Designing a nanobody against an AIG2-like protein

The target is a gamma-glutamylcyclotransferase AIG2-like domain-containing protein from Gammaproteobacteria, possibly a single domain of it.

Target sequence: MAGLEGGQILYYAYGSNLHPERLGARIPSSRLLGTAELSGYQLLFHKRGADQSAKCNALFTGDDKHLLLGALFAMDAAEKPILDEIEGAGYVVSEVMVKHQGDEHLAFMYVAEPDYIDESLKPYQWYKEFVYHGARFLAFPERYIGDLIDVAAVDDADSERHARNERVLARMR

Starting nanobody: EVQLVESGGGLVQAGGSLRLSCVASGITFELDFMAWYRQPPGNERDWVATILDDITVYADSVKGRFTVSRDNAKNTLYLQMNSLEPEDTATYYCWDFEEEIWGQGTLVTVSS

The predicted pose of the binder on its target:
């Protein structure tokens, strides 16, 4: 397994943790290895968050025309419980083979539990912007970014939560 | 407005102990995601420990010697430092992940 130090694991982020500034602030050991692809999966905003808004999910479709793009991070295994807590209820860990620089790597990602899928919810605008700015930072194809822009979002009525997330986003623009 | 104030630093001999405090003001402690960092003289800040709700994690260099804890009634984060070594000499800072603020720091000097 090339590139791993002892005690490190591989994390595949495809949503709000795409940008290394956001993940690194919460998981200090994280190190971006680069972009990675996961075939047969589709990005959807339909996982019910604790704030009653939609969060990202990686939906397995089995269709080889569906391609999920993400960031591959190395991180210390000791910090995984912190990341688990950040992701919160409604996600479970799935191990997947992702393609990075022509090679496949075993990594973990978070996927929505079936009971936490809610097609009626929309993401908050600030959440969608974390995904968008991460995708831009990683130079995802314009068609992929265009699909992200097209996702309908709503304003967050909680002004303090909005302001806190806008401050973080300002560092990513 | 949120402020973090560290205290408890000082001069201690190797093998000794200190307890640092970080008092948060201007917030309710529903902001449960905190960390300790340290900056050795002439170096960058290094991560020491993180607390998120009931979960604590530590840098390898301090595992078994340092313990982070929280007293919600006092809005205070603690770092208990035991078996101190000269390489633990640093200015220690607390960090609030949600507010993204640092305290002013408290100096710990461990003499040999």
């Amino acid at each position: 397994m090339a590139g791993l130090e002892g005690g490190q694991i591989l994390y595949y982020a495809y949503g709000s943790n795409l940008h290394p500034e956001r993940l690194g602030a919460r998981i200090p050991s994280s190190r971006l290895l680069g972009t990675a692809e996961l075939s047969g999966y589709q990005l959807l905003f339909h996982k019910r968050g604790a704030d009653q808004s939609a969060k990202c999910n990686a939906l397995f479709t089995g269709d080889d025309k569906h391609l999920l793009l993400g960031a591959l991070f190395a991180m210390d295994a000791a910090e995984k419980p912190i990341l688990d807590e950040i992701e919160g209820a409604g996600y479970v860990v799935s191990e997947v083979m992702v393609k990075h620089q022509g090679d496949e790597h075993l990594a973990f990602m978070y996927v929505a539990e079936p009971d936490y899928i809610d097609e009626s919810l929309k993401p908050y605008q600030w959440y969608k912007e974390f995904v968008y700015h991460g995708a831009r930072f990683l130079a995802f194809p314009e068609r992929y970014i265009g699909d992200l822009i097209d996702v309908a979002a709503v304003d967050d009525a909680d002004s303090e939560r909005h302001a806190r997330n806008e401050r973080v986003l300002a560092r990513m623009r | 407005e949120v402020q973090l104030v560290e205290s408890g630093g000082g001069l201690v001999q190797a093998g000794g102990s200190l307890r640092l405090s970080c008092v948060a003001s201007g917030i309710t402690f529903e902001l449960d995601f905190m960390a300790w960092y340290r900056q050795p003289p002439g170096n960058e800040r290094d991560w020491v420990a993180t607390i998120l709700d009931d979960i604590t994690v530590y840098a390898d260099s301090v595992k078994g010697r340092f313990t982070v804890s929280r007293d919600n009634a006092k809005n205070t984060l603690y770092l208990q430092m035991n078996s101190l070594e000269p390489e633990d000499t640093a200015t220690y800072y607390c960090w609030d992940f949600e507010e993204e603020i640092w305290g002013q720091g408290t100096l710990v000097t461990v003499s040999s």

The site is mostly helical and takes in three stretches of the target: Glu21 to Pro28, Ala78 to Ile86, and Glu160 to Arg171. Residues are numbered sequentially along each chain.

All structures and binding changes here are computational predictions, not observations. Every change is made in the nanobody, and each mutant is compared with the reference, the best design so far. The first reference is the starting nanobody, which cannot be placed reliably on the target.

1. Leu52Ser alters a CDR2 residue with no established contacts. Does predicted binding go up, go down or stay flat? Down. The pose remains uncertain, so contacts cannot explain the result, though serine offers less hydrophobic surface than leucine. Leu52 stays.

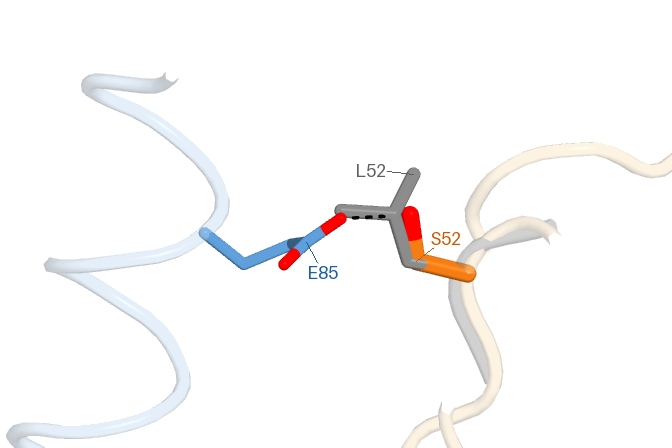
Leu52Ser near target Glu85, with the old binder laid onto the new pose, the old side chain gray, the new one orange and target residues blue. Dashes in these pictures mark polar contacts in a single prediction; the text follows the consensus of the predictions, so the two can differ.

2. Phe33, in CDR1, also has no known partners. If I introduce Phe33Thr, does predicted binding go down? Yes, it drops. The mutant has no dependable pose either. A small polar side chain may be a poor substitute for a large nonpolar one, and Phe33 is kept.

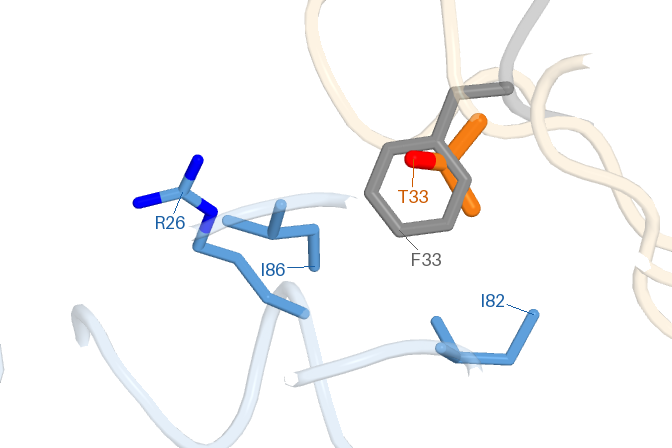
Phe33Thr with target Arg26, Ile82 and Ile86.

3. Thr50Met and Leu52Ala in CDR2 come with Glu98Gln in CDR3, all at positions without defined contacts. Is this a stronger predicted binder, a weaker one, or no different? A weaker one. Its placement is still unresolved, and no single change can be blamed. All three are dropped.

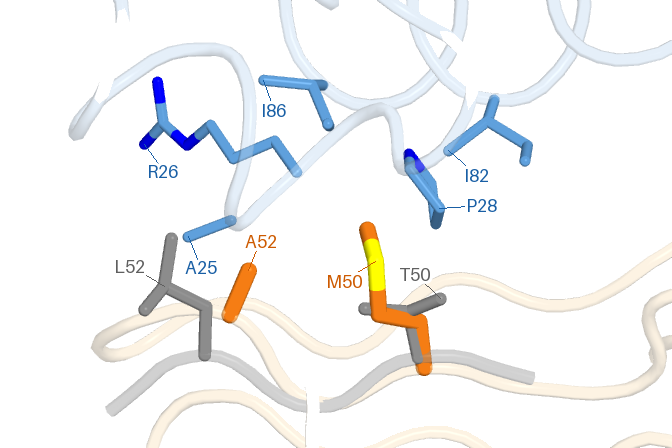
Leu52Ala and Thr50Met near target Arg26, Ile82 and Ile86, with the old binder laid onto the new pose.

4. Asp53Asn in CDR2 and Glu99Arg and Glu100Trp in CDR3 replace three acidic residues whose partners are unknown. How does predicted binding shift, if at all? It shifts upward, and a credible pose appears. Asn53 hydrogen-bonds to the target's Glu85, Arg99 grazes its Arg167, and Trp100 rests against its Ala25, Val168 and Arg171. Shedding negative charge may help near the target's glutamates, but the credit belongs to the set. This mutant becomes the reference.

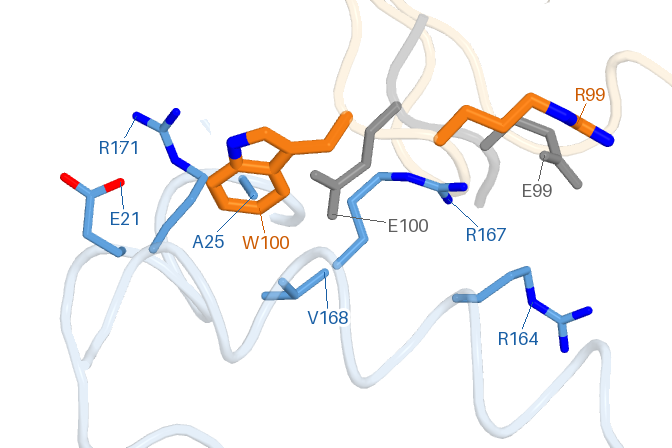
Glu100Trp and Glu99Arg with target Ala25, Arg167, Val168 and Arg171.

5. Trp100Gly removes the ring lying against the target's Ala25, Val168 and Arg171. Is predicted binding up, down or flat? About flat. Glycine makes no lasting contact, so the tryptophan's packing appears to add little. The reference keeps Trp100.

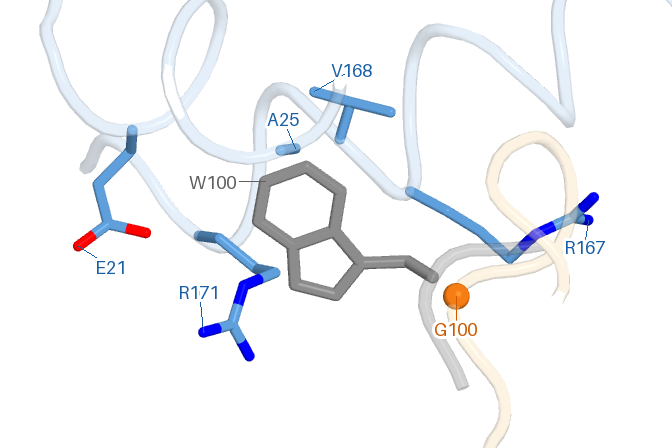
Trp100Gly with target Ala25, Val168 and Arg171.

6. Leu52 packs against the target's Ile82 and Glu85, Ile55 in CDR2 against those two and Pro81, and Arg99 skims Arg167. If I introduce Leu52Gly, Ile55Met and Arg99Lys, does predicted binding go down? Yes, steeply, and the pose becomes unreliable. Disturbing two neighbors on one hydrophobic patch is a plausible cause, although the changes are not separated here. None is kept.

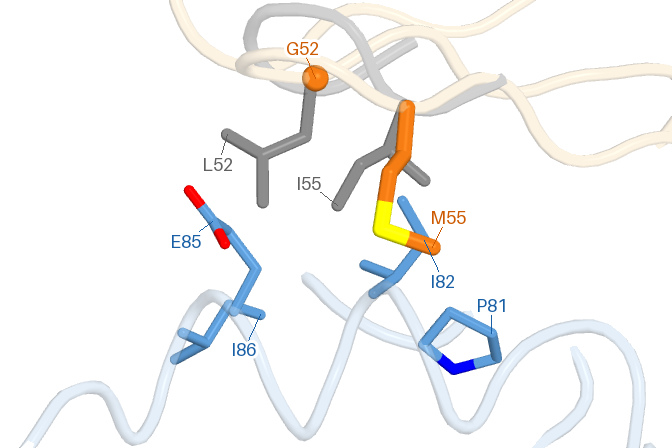
Ile55Met and Leu52Gly laid onto the earlier pose, with target Pro81, Ile82, Glu85 and Ile86.

7. Ile55Met alone replaces the side chain covering the target's Pro81, Ile82 and Glu85. Is the predicted result a stronger binder, a weaker binder or no change? A weaker binder, with no trustworthy pose. Methionine is hydrophobic but unbranched and flexible, which suggests that shape matters here. The loss is smaller than in the previous mutant, so the other changes there probably added to it. Ile55 stays.

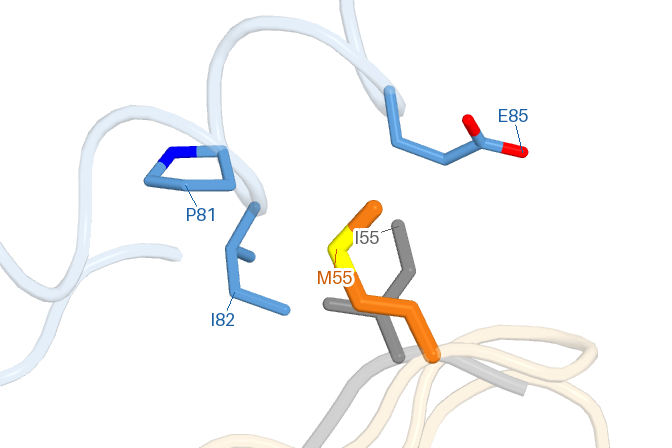
Ile55Met with target Pro81, Ile82 and Glu85.

8. Ile55 lies on that same patch, its CDR2 neighbor Val57 touches the target's Ile82, and Glu98 forms a salt bridge with the target's Arg164. How does predicted binding shift with Ile55Val, Val57Tyr and Glu98Asp? Far downward, and the nanobody loses its defined placement. Two shortened side chains may fall short of their partners, or tyrosine may crowd the helix. The reference stands.

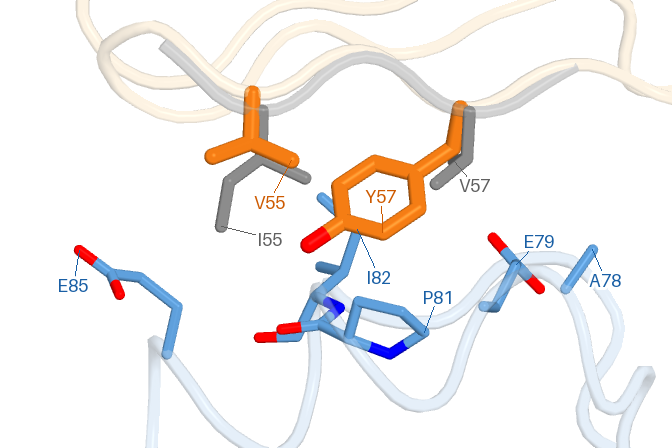
Val57Tyr and Ile55Val laid onto the earlier pose, with target Glu79, Pro81, Ile82 and Glu85.

9. Tyr58His changes a CDR2 residue that has no persistent contact with the target. Does predicted binding go up, down or stay flat? Up. His58 makes no steady contact either, but neighboring Val57 now reaches the target's Glu79. The effect may be indirect, through the way the loop sits. This mutant is the new reference.

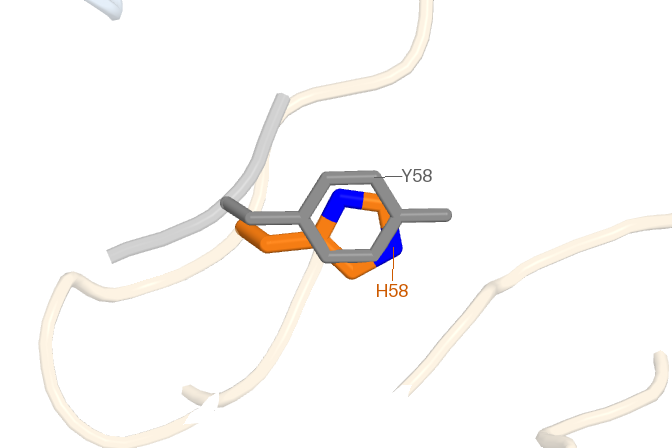
Tyr58His, with no target residue close enough to be drawn.

10. Arg99 now brushes the target's Arg164 and Arg167. If I introduce Arg99Tyr, does predicted binding go down? No, it holds roughly steady. Tyr99 packs against Arg164 and makes a backbone hydrogen bond with Arg167. The nanobody's Phe29 also reaches Arg164, while Val57 loses the target's Glu79. Positive charge seems unnecessary at position 99, but Arg99 is retained.

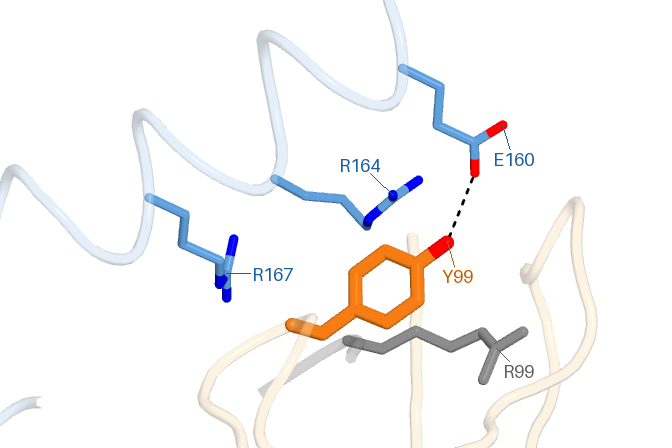
Arg99Tyr with target Glu160, Arg164 and Arg167.

11. Glu98Asp shortens a side chain that, in this reference, only just meets the target's Arg164. Is the mutant predicted to be stronger, weaker or unchanged? Weaker. Asp98 makes a backbone hydrogen bond with Arg164, so the contacts do not explain the loss. Since the charge is the same, glutamate's longer reach may matter. Glu98 stays.

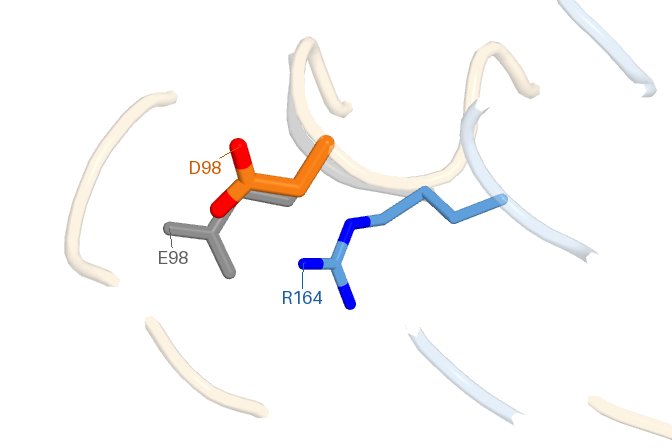
Glu98Asp with target Arg164.

12. Ile55Gln puts an amide where isoleucine meets the target's Pro81, Ile82 and Glu85. How does predicted binding shift, if at all? It shifts downward. Gln55 makes only glancing contact with Pro81 and Ile82 and loses Glu85. A flexible polar side chain probably covers this largely nonpolar surface poorly. The change is discarded.

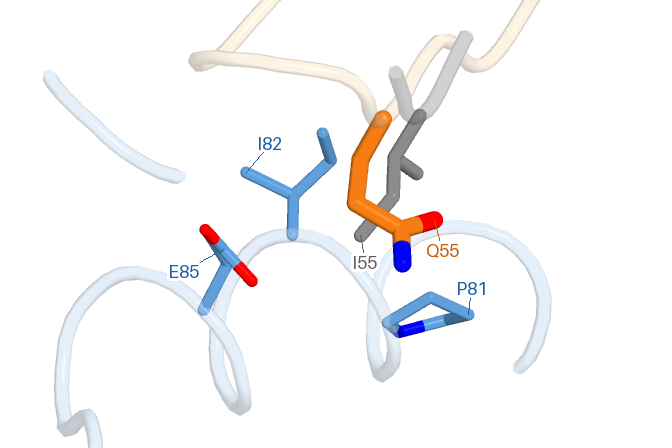
Ile55Gln with target Pro81, Ile82 and Glu85.

13. Ile55Trp swaps the isoleucine on that patch for a large aromatic ring. Is predicted binding up, down or flat? Sharply down, with no reliable pose. The ring is probably too bulky for the space, another sign that hydrophobicity alone is not enough. Ile55 remains.

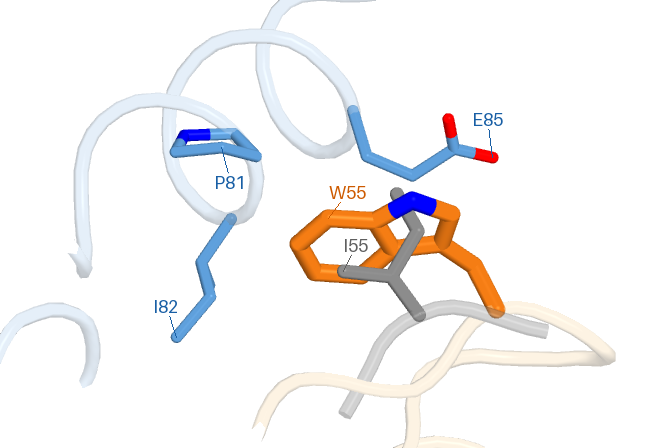
Ile55Trp with target Pro81, Ile82 and Glu85.

14. Phe33 sits against the target's Arg26, Ile82 and Ile86, Leu52 against its Ile82, Glu85 and Ile86, and Arg99 lightly against its Arg164 and Arg167. If I introduce Phe33Tyr, Leu52Gly and Arg99Ser, does predicted binding go down? Yes, it falls a long way, and the pose is lost. Every mutant so far that shrinks Leu52 fares worse, making it a suspect, but the added hydroxyl or the serine could contribute. None is carried forward.

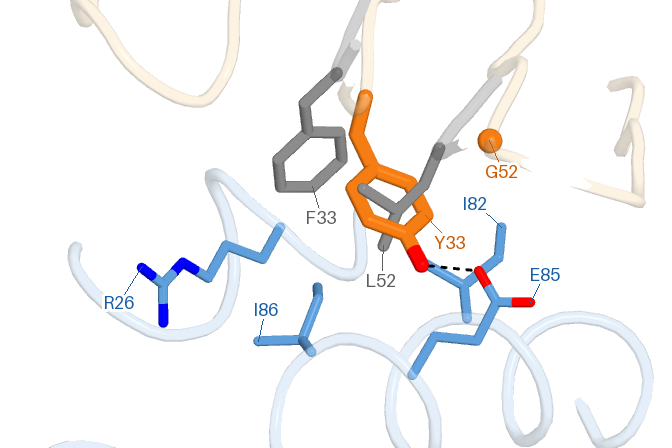
Phe33Tyr and Leu52Gly with target Arg26, Ile82, Glu85 and Ile86.

15. Phe97Val replaces a CDR3 ring that rests on the target's Ala25 and Arg26. Is this a stronger predicted binder, a weaker one, or no different? A much stronger one. Val97 touches only Arg26, but Glu98 gains a salt bridge with that arginine, and Arg99 packs against the target's Arg164. The smaller side chain probably leaves room for its neighbors to settle in. This mutant becomes the reference.

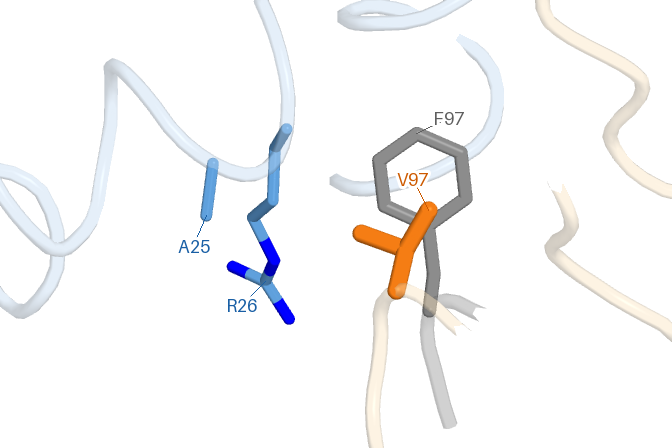
Phe97Val with target Ala25 and Arg26.

16. Phe33Leu replaces the ring contacting the target's Arg26, Ile82 and Ile86. How does predicted binding shift, if at all? It hardly shifts. Leu33 keeps Arg26 and Ile86, while the nanobody's Thr50 picks up Ile82 and its Leu52 trades Ile82 for Ile86. Glu98 adds a salt bridge with the target's Arg22. A sizeable nonpolar side chain seems sufficient at position 33, aromatic or not. The reference keeps Phe33.

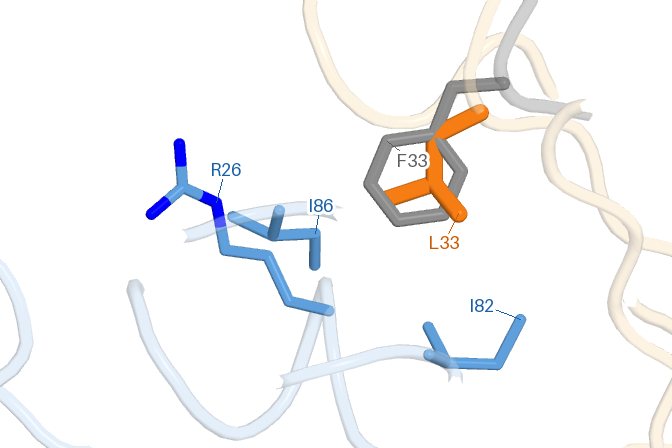
Phe33Leu with target Arg26, Ile82 and Ile86.

17. Ile55 covers the target's Pro81, Ile82 and Glu85, while Val97 packs against its Arg26 and Glu98 pairs with that arginine's charge. With Ile55His, Val97Tyr and Glu98Trp, is predicted binding up, down or flat? Far down. His55 packs against and hydrogen-bonds to Glu85 alone. Tyr97 meets the target's Ala25, Arg26 and Val168, and Trp98 meets its Arg164 and Val168, with a backbone hydrogen bond to Arg167. The Arg26 salt bridge is gone, Phe33 loses Ile82, and Arg99 leaves Arg164. The new contacts apparently cannot replace the old, though no one change is isolated. All are dropped.

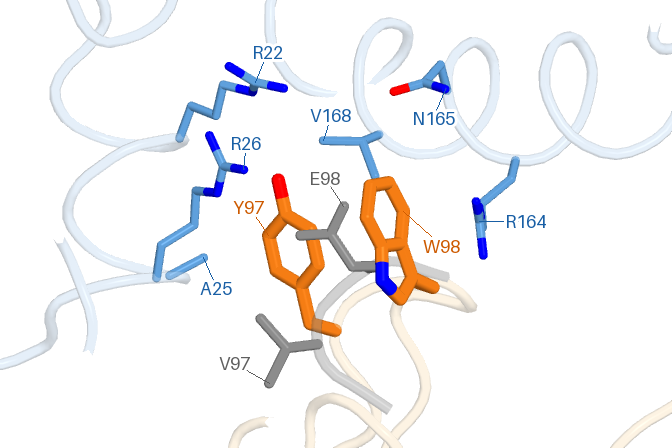
Glu98Trp and Val97Tyr with target Ala25, Arg26, Arg164 and Val168.

18. Ile55Leu substitutes an isomer for the isoleucine on the target's Pro81, Ile82 and Glu85. If I introduce it, does predicted binding go down? No, it holds about steady. Leu55 keeps all three contacts, suggesting that a branched hydrocarbon of this size is what fits. The reference is unchanged.

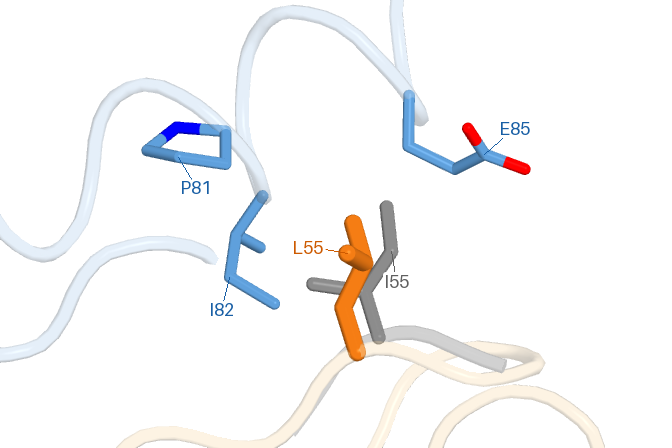
Ile55Leu with target Pro81, Ile82 and Glu85.

The best design overall is mutant 15, carrying Asp53Asn, Tyr58His, Phe97Val, Glu99Arg and Glu100Trp. It is predicted to bind far better than the starting nanobody, and its modelled interface is well defined.

Final nanobody: EVQLVESGGGLVQAGGSLRLSCVASGITFELDFMAWYRQPPGNERDWVATILNDITVHADSVKGRFTVSRDNAKNTLYLQMNSLEPEDTATYYCWDVERWIWGQGTLVTVSS

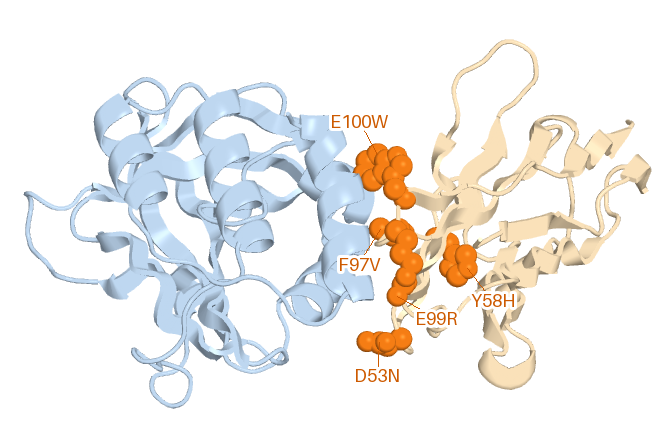
The final complex, with the target pale blue, the binder pale orange and side chains that differ from the start as orange spheres.

The predictions favor close nonpolar packing on the target's Pro81, Ile82 and Ile86, supplied by the nanobody's Phe33, Leu52, Ile55 and Val57. Position 55 does best with isoleucine or leucine, position 33 with phenylalanine or leucine, and position 52 with its original leucine. Alongside, Asn53 hydrogen-bonds to the target's Glu85, and framework Trp47 lies against its Pro28 and Glu79. Histidine is preferred to tyrosine at 58, despite making no steady contact.

At the target's Arg26, the predictions favor a compact valine at 97 beside a glutamate at 98 that can form a salt bridge. Positions 99 and 100 look more tolerant. Arg99 pairs with the target's Glu160 in the final model despite sitting near the like charge of Arg164, yet tyrosine at 99 and glycine at 100 each do about as well in earlier references.

The predictions argue against small residues at 33 or 52, unbranched, polar or bulky ones at 55, a large ring at 97, and shortening Glu98 to aspartate.